# A nanobody against a Prevotella DUF4248 protein

Our target was a DUF4248 domain-containing protein from unclassified Prevotella.

Target sequence: MKNLEIRIYGKRELARLYFPKTKTEKGALNNLKLWIKGNTELTEALLACGRAKCAQRYFPEEVTLIIYYLGEP

Starting nanobody, numbered sequentially along the chain: EVQLVESGGGTVQPGGSLRLSCEVSGTDFDIYGAGWDRQAPGKQRELVATIFRDGNTNYADSVKGRFAISRDKDKNTVYLEMNNLKPEDTAVYYCDVLIRDSDTGRFAISWGQGTQVTVSS

Modelled complex:
């Protein structure tokens, strides 16, 4: 089974899954943030679910959107 | 409540073509994206194609150039045109949609029940 479990993720935790070869968690997170920002539809969808304001975590709905637009890690 | 009904599957010979349809019904939702996945016996479900609200598409490498995804916004219907079919394309094909519920504002993915595509001599 290669499907990512839909749950709350730490933002750095999720970023490491997408960028496992990046040396630091902060670097991986910056990469993930840039990838998200470069996808206008994903950015707009995340804003549309934007009642969840946590600086360090993605909630399950956000994880669903990220996987849908960017693909599974 | 959202319902997805797939159709257009069947049996064809190698090199043949099929067109799958996925009719999305229900009220009070927005479709942010739609797509097709497939699962062959004994294998993991894999992404085949996705079409997003802005019209951008994404395809699995194994189907690029042979499959085309499209959407009719007026009919809330998603199509997968499959050309030059190969035995390796044999699978159950599932429609998916990324829906935002207009009443709650929540996002969810809905899946169809699947339609069989068989490519054999």
């Amino acid at each position: 089974m290669k499907n990512l479990e839909i749950r709350i993720y730490g933002k750095r935790e999720l970023a490491r899954l997408y960028f496992p070869k990046t040396k630091t968690e902060k670097g991986a997170l910056n990469n993930l943030k840039l990838w998200i920002k470069g996808n206008t539809e994903l950015t707009e969808a995340l804003l549309a679910c934007g009642r969840a304001k946590c600086a360090q975590r993605y909630f399950p709905e956000e994880v669903t959107l990220i996987i849908y637009y960017l693909g599974e890690p | 409540e959202v319902q997805l009904v797939e159709s257009g599957g069947g049996t064809v010979q190698p090199g043949g073509s099929l067109r799958l349809s996925c009719e999305v019904s229900g009220t009070d939702f927005d479709i942010y994206g739609a797509g097709w996945d497939r699962q062959a016996p004994g294998k993991q479900r894999e992404l085949v194609a996705t079409i997003f609200r802005d019209g951008n598409t994404n395809y699995a490498d194994s189907v690029k150039g042979r499959f085309a995804i499209s959407r009719d916004k007026d009919k809330n219907t998603v199509y997968l045109e499959m050309n030059n079919l190969k035995p390796e394309d044999t699978a159950v094909y599932y429609c998916d949609v990324l829906i935002r519920d207009s009443d709650t504002g929540r996002f969810a993915i809905s899946w169809g029940q699947g339609t069989q595509v068989t490519v054999s001599s």

Every structure and binding effect here came from prediction, and none was measured at the bench.

## The aromatic contacts

The first variant, p.Tyr32Glu + p.Phe52Met + p.Val97Met, ranked far worse than the starting design. The binder's Tyr32 had rested on target Ala45 and its Phe52 against target Tyr68 and Tyr69, while its Val97 only grazed Tyr68. The variant could not be placed reliably. Losing both rings may have cost nonpolar packing, but no mutation could be blamed individually.

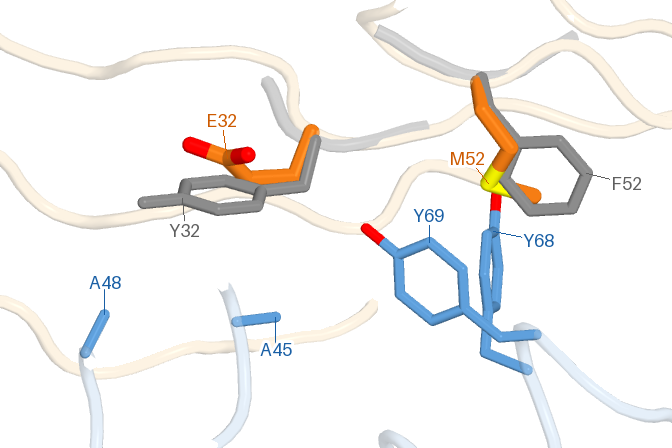
The p.Phe52Met + p.Tyr32Glu mutations are overlaid on the earlier pose, with old side chains gray, new ones orange, and target Ala45, Ala48, Tyr68 and Tyr69 blue. In every panel, a dashed line is a polar contact in that particular model; the text goes by what most predictions agree on, which may be fewer bonds.

On its own, p.Phe107Tyr was predicted to bind far more weakly. Phe107, in the binder's CDR3 loop, had nestled among target Ala45, Ala48, Cys49, Glu61 and Leu65, with its backbone hydrogen-bonded to Glu61. One added hydroxyl left no dependable binding mode, suggesting that this largely nonpolar patch had no room or partner for it.

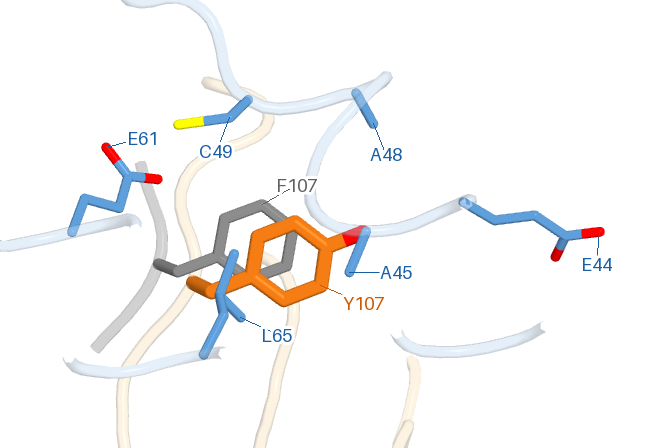
The p.Phe107Tyr mutation is shown among target Glu44, Ala45, Ala48, Cys49, Glu61 and Leu65.

With p.Phe52Met + p.Arg53Asp + p.Phe107Leu, the predicted effect was strongly negative. Arg53, in CDR2, had formed salt bridges with target Glu41 and Glu44, which an aspartate would be expected to repel. The binder also gave up two packing rings, and no convincing complex emerged to separate these explanations.

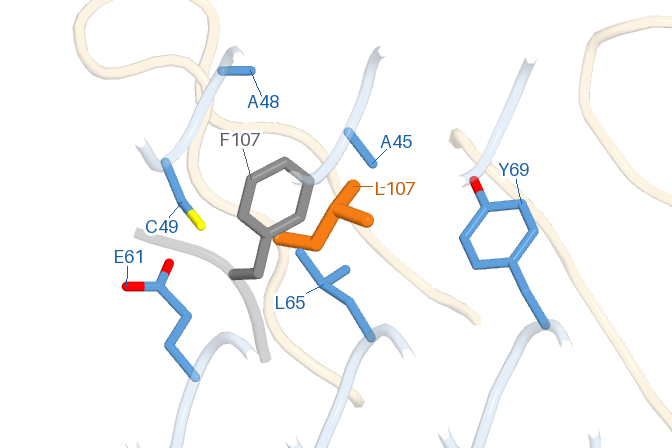
The p.Phe107Leu mutation is overlaid on the earlier pose beside target Ala45, Ala48, Cys49, Glu61, Leu65 and Tyr69.

## Around CDR1 and CDR2

Next, p.Asp28Ile + p.Asp30Ser + p.Asp101Tyr ranked about the same, so the starting design remained the running best. None of these binder positions held a steady contact before or after, which probably explained their tolerance. The binder's Arg100 stopped leaning on target Ala48, without evident net cost.

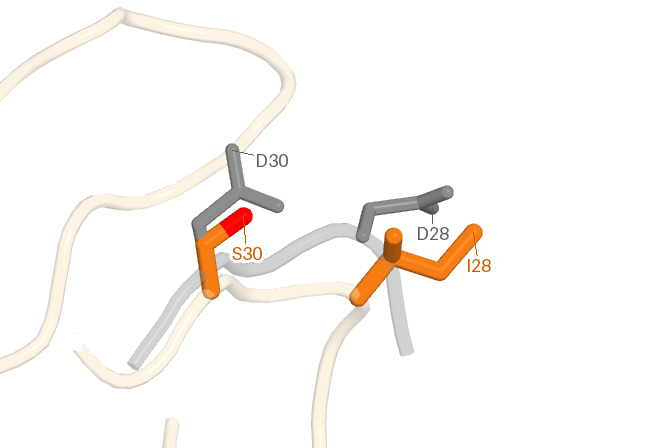
The p.Asp28Ile + p.Asp30Ser mutations are shown with no target residue near enough to draw.

The variant p.Ala34Met was predicted to bind more tightly and became the running best. This CDR1 residue hydrogen-bonded to target Tyr68 through its backbone, whichever side chain it carried. Elsewhere, the binder's Gln44 and Asn58 gained hydrogen bonds to the backbones of target Asn3 and Tyr69, respectively. The longer side chain may have adjusted how the nanobody sat, since its own contact did not explain the gain.

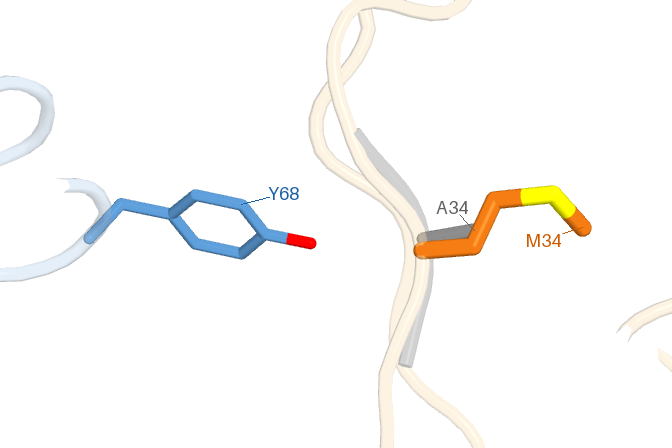
The p.Ala34Met mutation is shown beside target Tyr68.

Built on that, p.Asp28Ser + p.Thr50His + p.Asp54Ser outperformed the running best in silico, and all three mutations were carried forward. In CDR2, Thr50 had simply rested against target Tyr68, whereas His50 also hydrogen-bonded to its backbone. The binder's Asp54 had held a negative charge beside target Glu41, whereas Ser54 hydrogen-bonded to that glutamate through both side chain and backbone. The backbone of binder Arg53 joined in, while position 28 still made no steady contact. Trading repulsion for hydrogen bonds was a plausible reason, though the mutations were not tested separately.

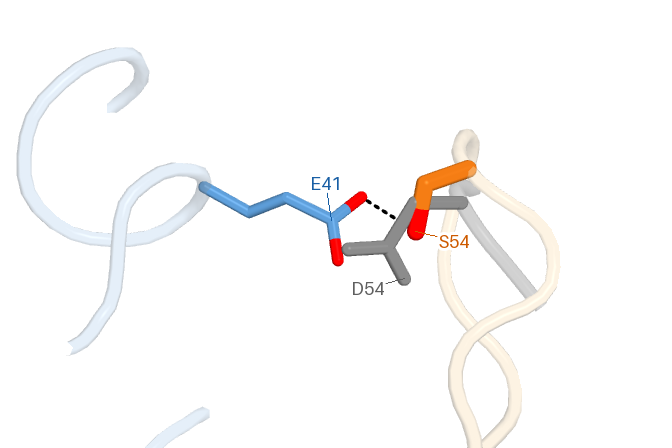
The p.Asp54Ser mutation is shown beside target Glu41.

## The target's helical face

The combination p.Phe52Tyr + p.Asp96Glu + p.Phe107Gln was predicted to bind far worse than the new running best. The binder's Asp96 had touched and hydrogen-bonded to target Tyr68, which its Phe52 also contacted. Both side chains grew longer, while a polar amide replaced the ring at binder position 107. Any of these might have spoiled the fit, and the variant found no reliable placement.

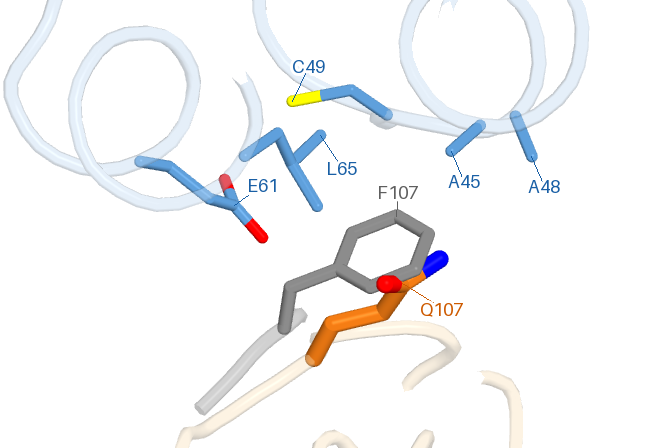
The p.Phe107Gln mutation is overlaid on the earlier pose among target Ala45, Ala48, Cys49, Glu61 and Leu65.

Then p.His50Trp + p.Asp96Leu + p.Phe107Val underperformed by a wide margin in silico. The mutations replaced the binder side chains that had hydrogen-bonded to target Tyr68 and shortened the one reaching toward target Ala45 and Leu65. Crowding, lost bonds and an underfilled patch were all possible, but the complex was too uncertain to tell.

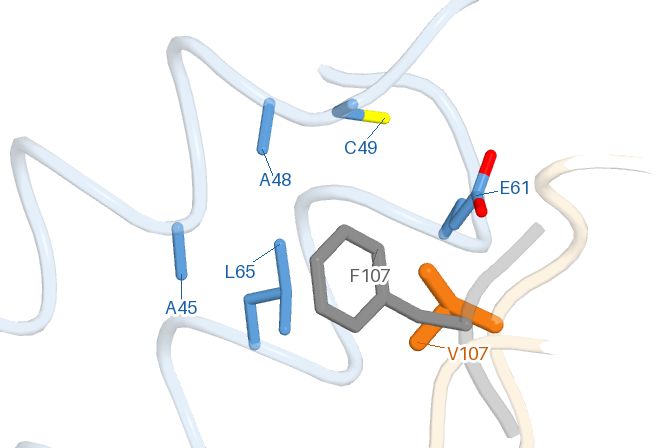
The p.Phe107Val mutation is superimposed on the earlier pose with target Ala45, Ala48, Cys49, Glu61 and Leu65.

For p.Tyr32Gly + p.Arg53Ala + p.Arg100Glu, the predicted effect was sharply negative. The binder's Tyr32 had covered target Ala45, its Arg53 backbone had bonded to target Glu41, and its Arg100 had touched target Ala48 and bonded to that residue's backbone. No trustworthy arrangement remained. Besides stripping away a ring, the mutations made the binder more negative, which probably suited this glutamate-bearing surface poorly.

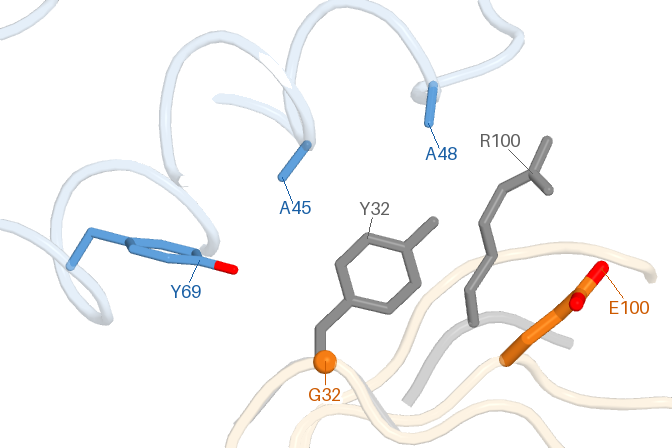
The p.Tyr32Gly + p.Arg100Glu mutations are overlaid on the earlier pose near target Ala45, Ala48 and Tyr69.

The single mutation p.Phe52Leu was predicted to bind more weakly. Leucine still met target Tyr68 and Tyr69, and touched target Glu41 as well, but the binder's framework residues Gln44 and Arg45 lost their hold on target Asn3. We could infer that the flat ring helped seat the whole nanobody in a way that a branched side chain did not.

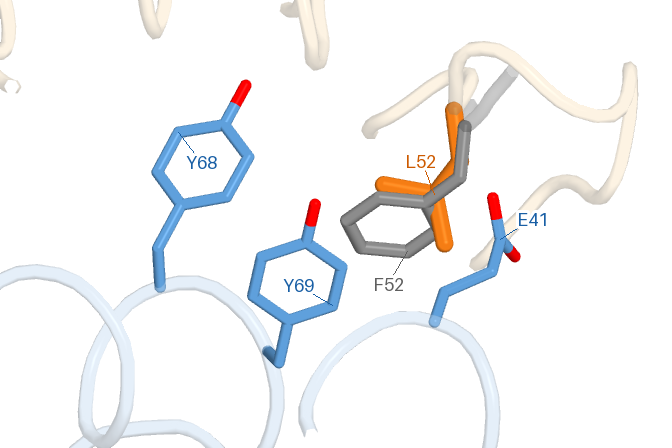
The p.Phe52Leu mutation is shown with target Glu41, Tyr68 and Tyr69.

The variant p.Tyr32Val + p.Phe52Val + p.Asn58Trp ranked far worse. On the binder, position 32 left target Ala45 and merely brushed target Tyr69, although Val52 still reached both target tyrosines. Binder Trp58 met target Gly71, where asparagine had only skimmed Tyr69, and binder Leu47 picked up target Glu72. Meanwhile, the binder's Gln44 lost target Asn3 and its Leu98 lost Tyr69. The new contacts apparently did not compensate for the old.

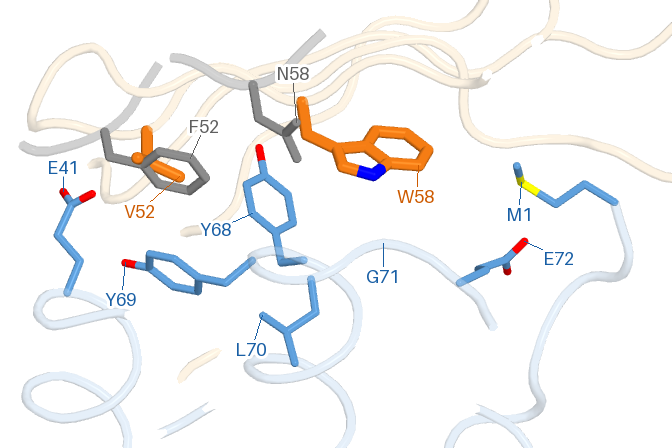
The p.Phe52Val + p.Asn58Trp mutations are shown with target residues including Tyr68, Tyr69, Gly71 and Glu72.

## CDR3 and the target's glutamates

Next came p.Asp103Ser + p.Gly105Lys + p.Ile109Val, which was predicted to bind better and became the running best. In CDR3, position 103 had no steady contact either way. Gly105 had grazed target Ala48, Gly50 and Glu61, whereas Lys105 grazed only Glu61. Binder Val109 kept isoleucine's contact with target Tyr68 but gave up target Thr64. These contacts did not explain the gain, though a more positive loop near Glu61 may have helped.

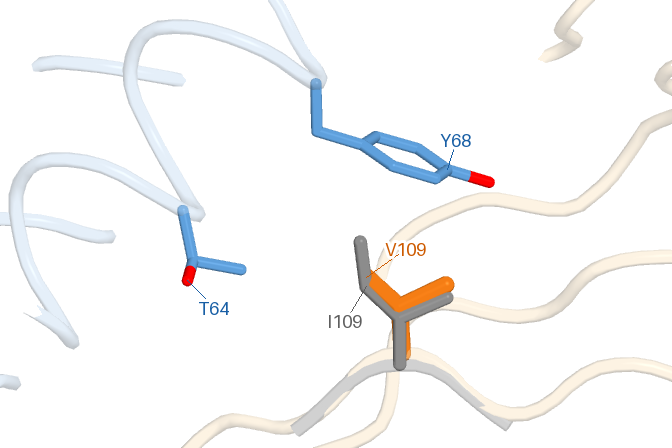
The p.Ile109Val mutation is shown with target Thr64 and Tyr68.

The variant p.His50Thr + p.Ser54Asp + p.Lys105Gly restored three starting residues and ranked worse. Binder Thr50 lost the hydrogen bond to the target's Tyr68 backbone, Asp54 again faced target Glu41 with a like charge, and Gly105 made only glancing contact. The binder's Arg53 swapped its backbone bond to Glu41 for a salt bridge, and its Gln44 lost a bond to target Asn3. This supported our reading of the CDR2 hydrogen bonds without isolating any one mutation.

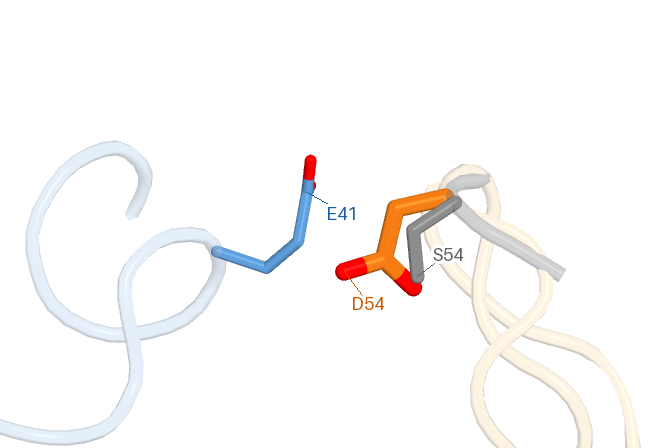
The p.Ser54Asp mutation is shown next to target Glu41.

## Around target Tyr68 and Glu41

With p.Gly33Phe + p.His50Val + p.Ser54His, the nanobody was predicted to bind far more weakly. Its Gly33 backbone had hydrogen-bonded to target Tyr68, a close approach that a ring might obstruct. Valine could not reproduce the His50 side-chain bond, and histidine may have been too bulky to replace serine beside target Glu41. No credible complex was available to check these ideas.

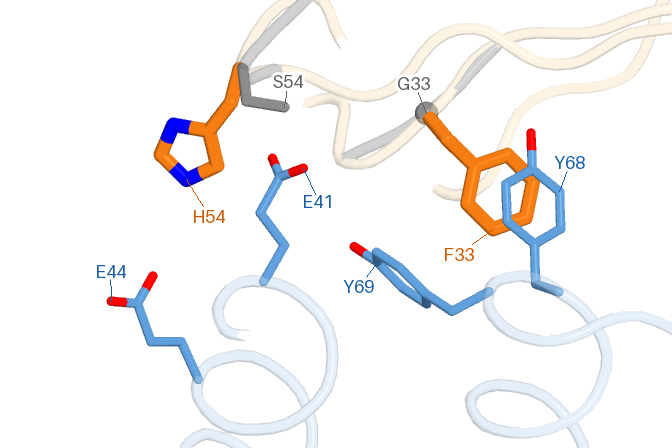
The p.Gly33Phe + p.Ser54His mutations are overlaid on the earlier pose with target Glu41, Glu44, Tyr68 and Tyr69.

Taken alone, p.Asp96Trp had a strongly negative predicted effect. Tryptophan still lay against target Tyr68, but the aspartate's hydrogen bond was gone and the nanobody sat differently on the target. The position seemed to call for a small hydrogen-bond acceptor.

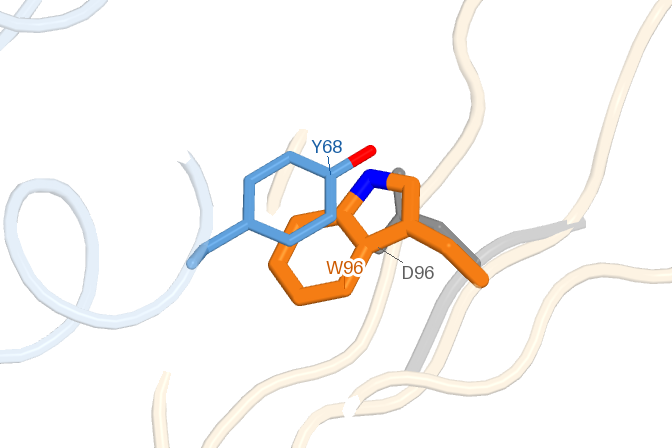
The p.Asp96Trp mutation is shown beside target Tyr68, with the old binder overlaid on the new pose.

The combination p.Met34Arg + p.Ser54Ala + p.Arg106Glu underperformed the running best in silico. Binder position 34 kept its backbone bond to target Tyr68, and position 106 still only skimmed target Glu61. Binder Ala54 retained the backbone bond to target Glu41 but lost serine's side-chain bond and packing. That was the visible loss, although either charge change could also have mattered.

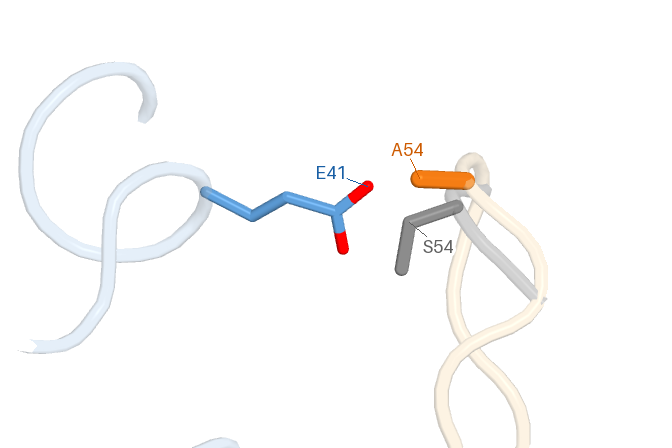
The p.Ser54Ala mutation is shown with target Glu41.

The variant p.Asp96Tyr ranked far worse. Where the binder's aspartate had touched and hydrogen-bonded to target Tyr68, tyrosine yielded no dependable complex. Its hydroxyl could in principle form hydrogen bonds, so, as with tryptophan, excess bulk or the lost carboxylate was the likely trouble.

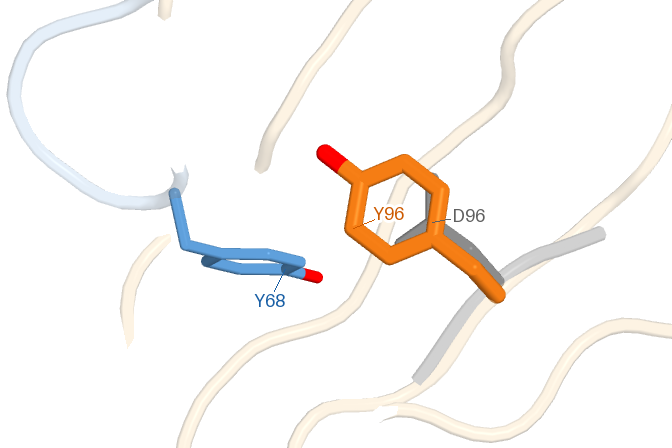
The p.Asp96Tyr mutation is overlaid on the earlier pose beside target Tyr68.

## The whole interface

The best design overall carried p.Asp28Ser + p.Ala34Met + p.Thr50His + p.Asp54Ser + p.Asp103Ser + p.Gly105Lys + p.Ile109Val. It ranked far better than the start, and its interface was predicted with confidence.

Final nanobody: EVQLVESGGGTVQPGGSLRLSCEVSGTSFDIYGMGWDRQAPGKQRELVAHIFRSGNTNYADSVKGRFAISRDKDKNTVYLEMNNLKPEDTAVYYCDVLIRDSSTKRFAVSWGQGTQVTVSS

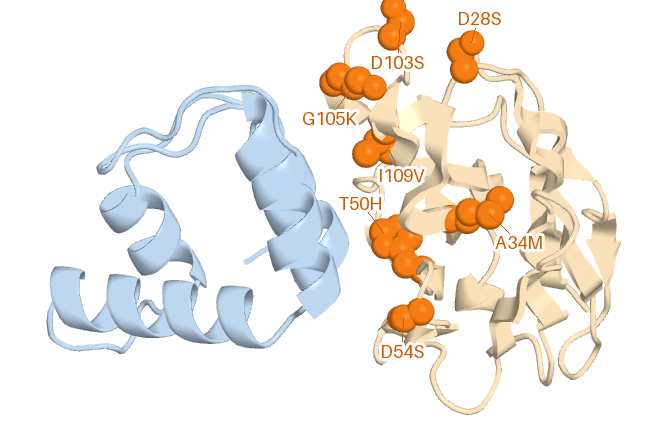
The final complex is shown with the target pale blue, the binder pale orange, and side chains that differ from the start as orange spheres.

So what did this target want? The predictions favored a binder that surrounded target Tyr68. Hydrogen bonds came from the backbones of the binder's Gly33 and Met34 and from its His50 and compact Asp96, with nonpolar packing from its Phe52, Leu98 and Val109. They also favored phenylalanine at binder position 107, in the patch around target Ala45, Ala48 and Leu65, with binder Tyr32 and Arg100 retained alongside. Facing target Glu41, they favored a small, neutral hydrogen-bond donor, serine, at binder position 54, though that evidence came only from combined mutations.

The predictions argued against a hydroxyl on the ring at binder position 107, large aromatics at 96 and leucine in place of the ring at 52. More tentatively, they disfavored smaller side chains at 107, bulk at 33 and added negative charge near the target's glutamates.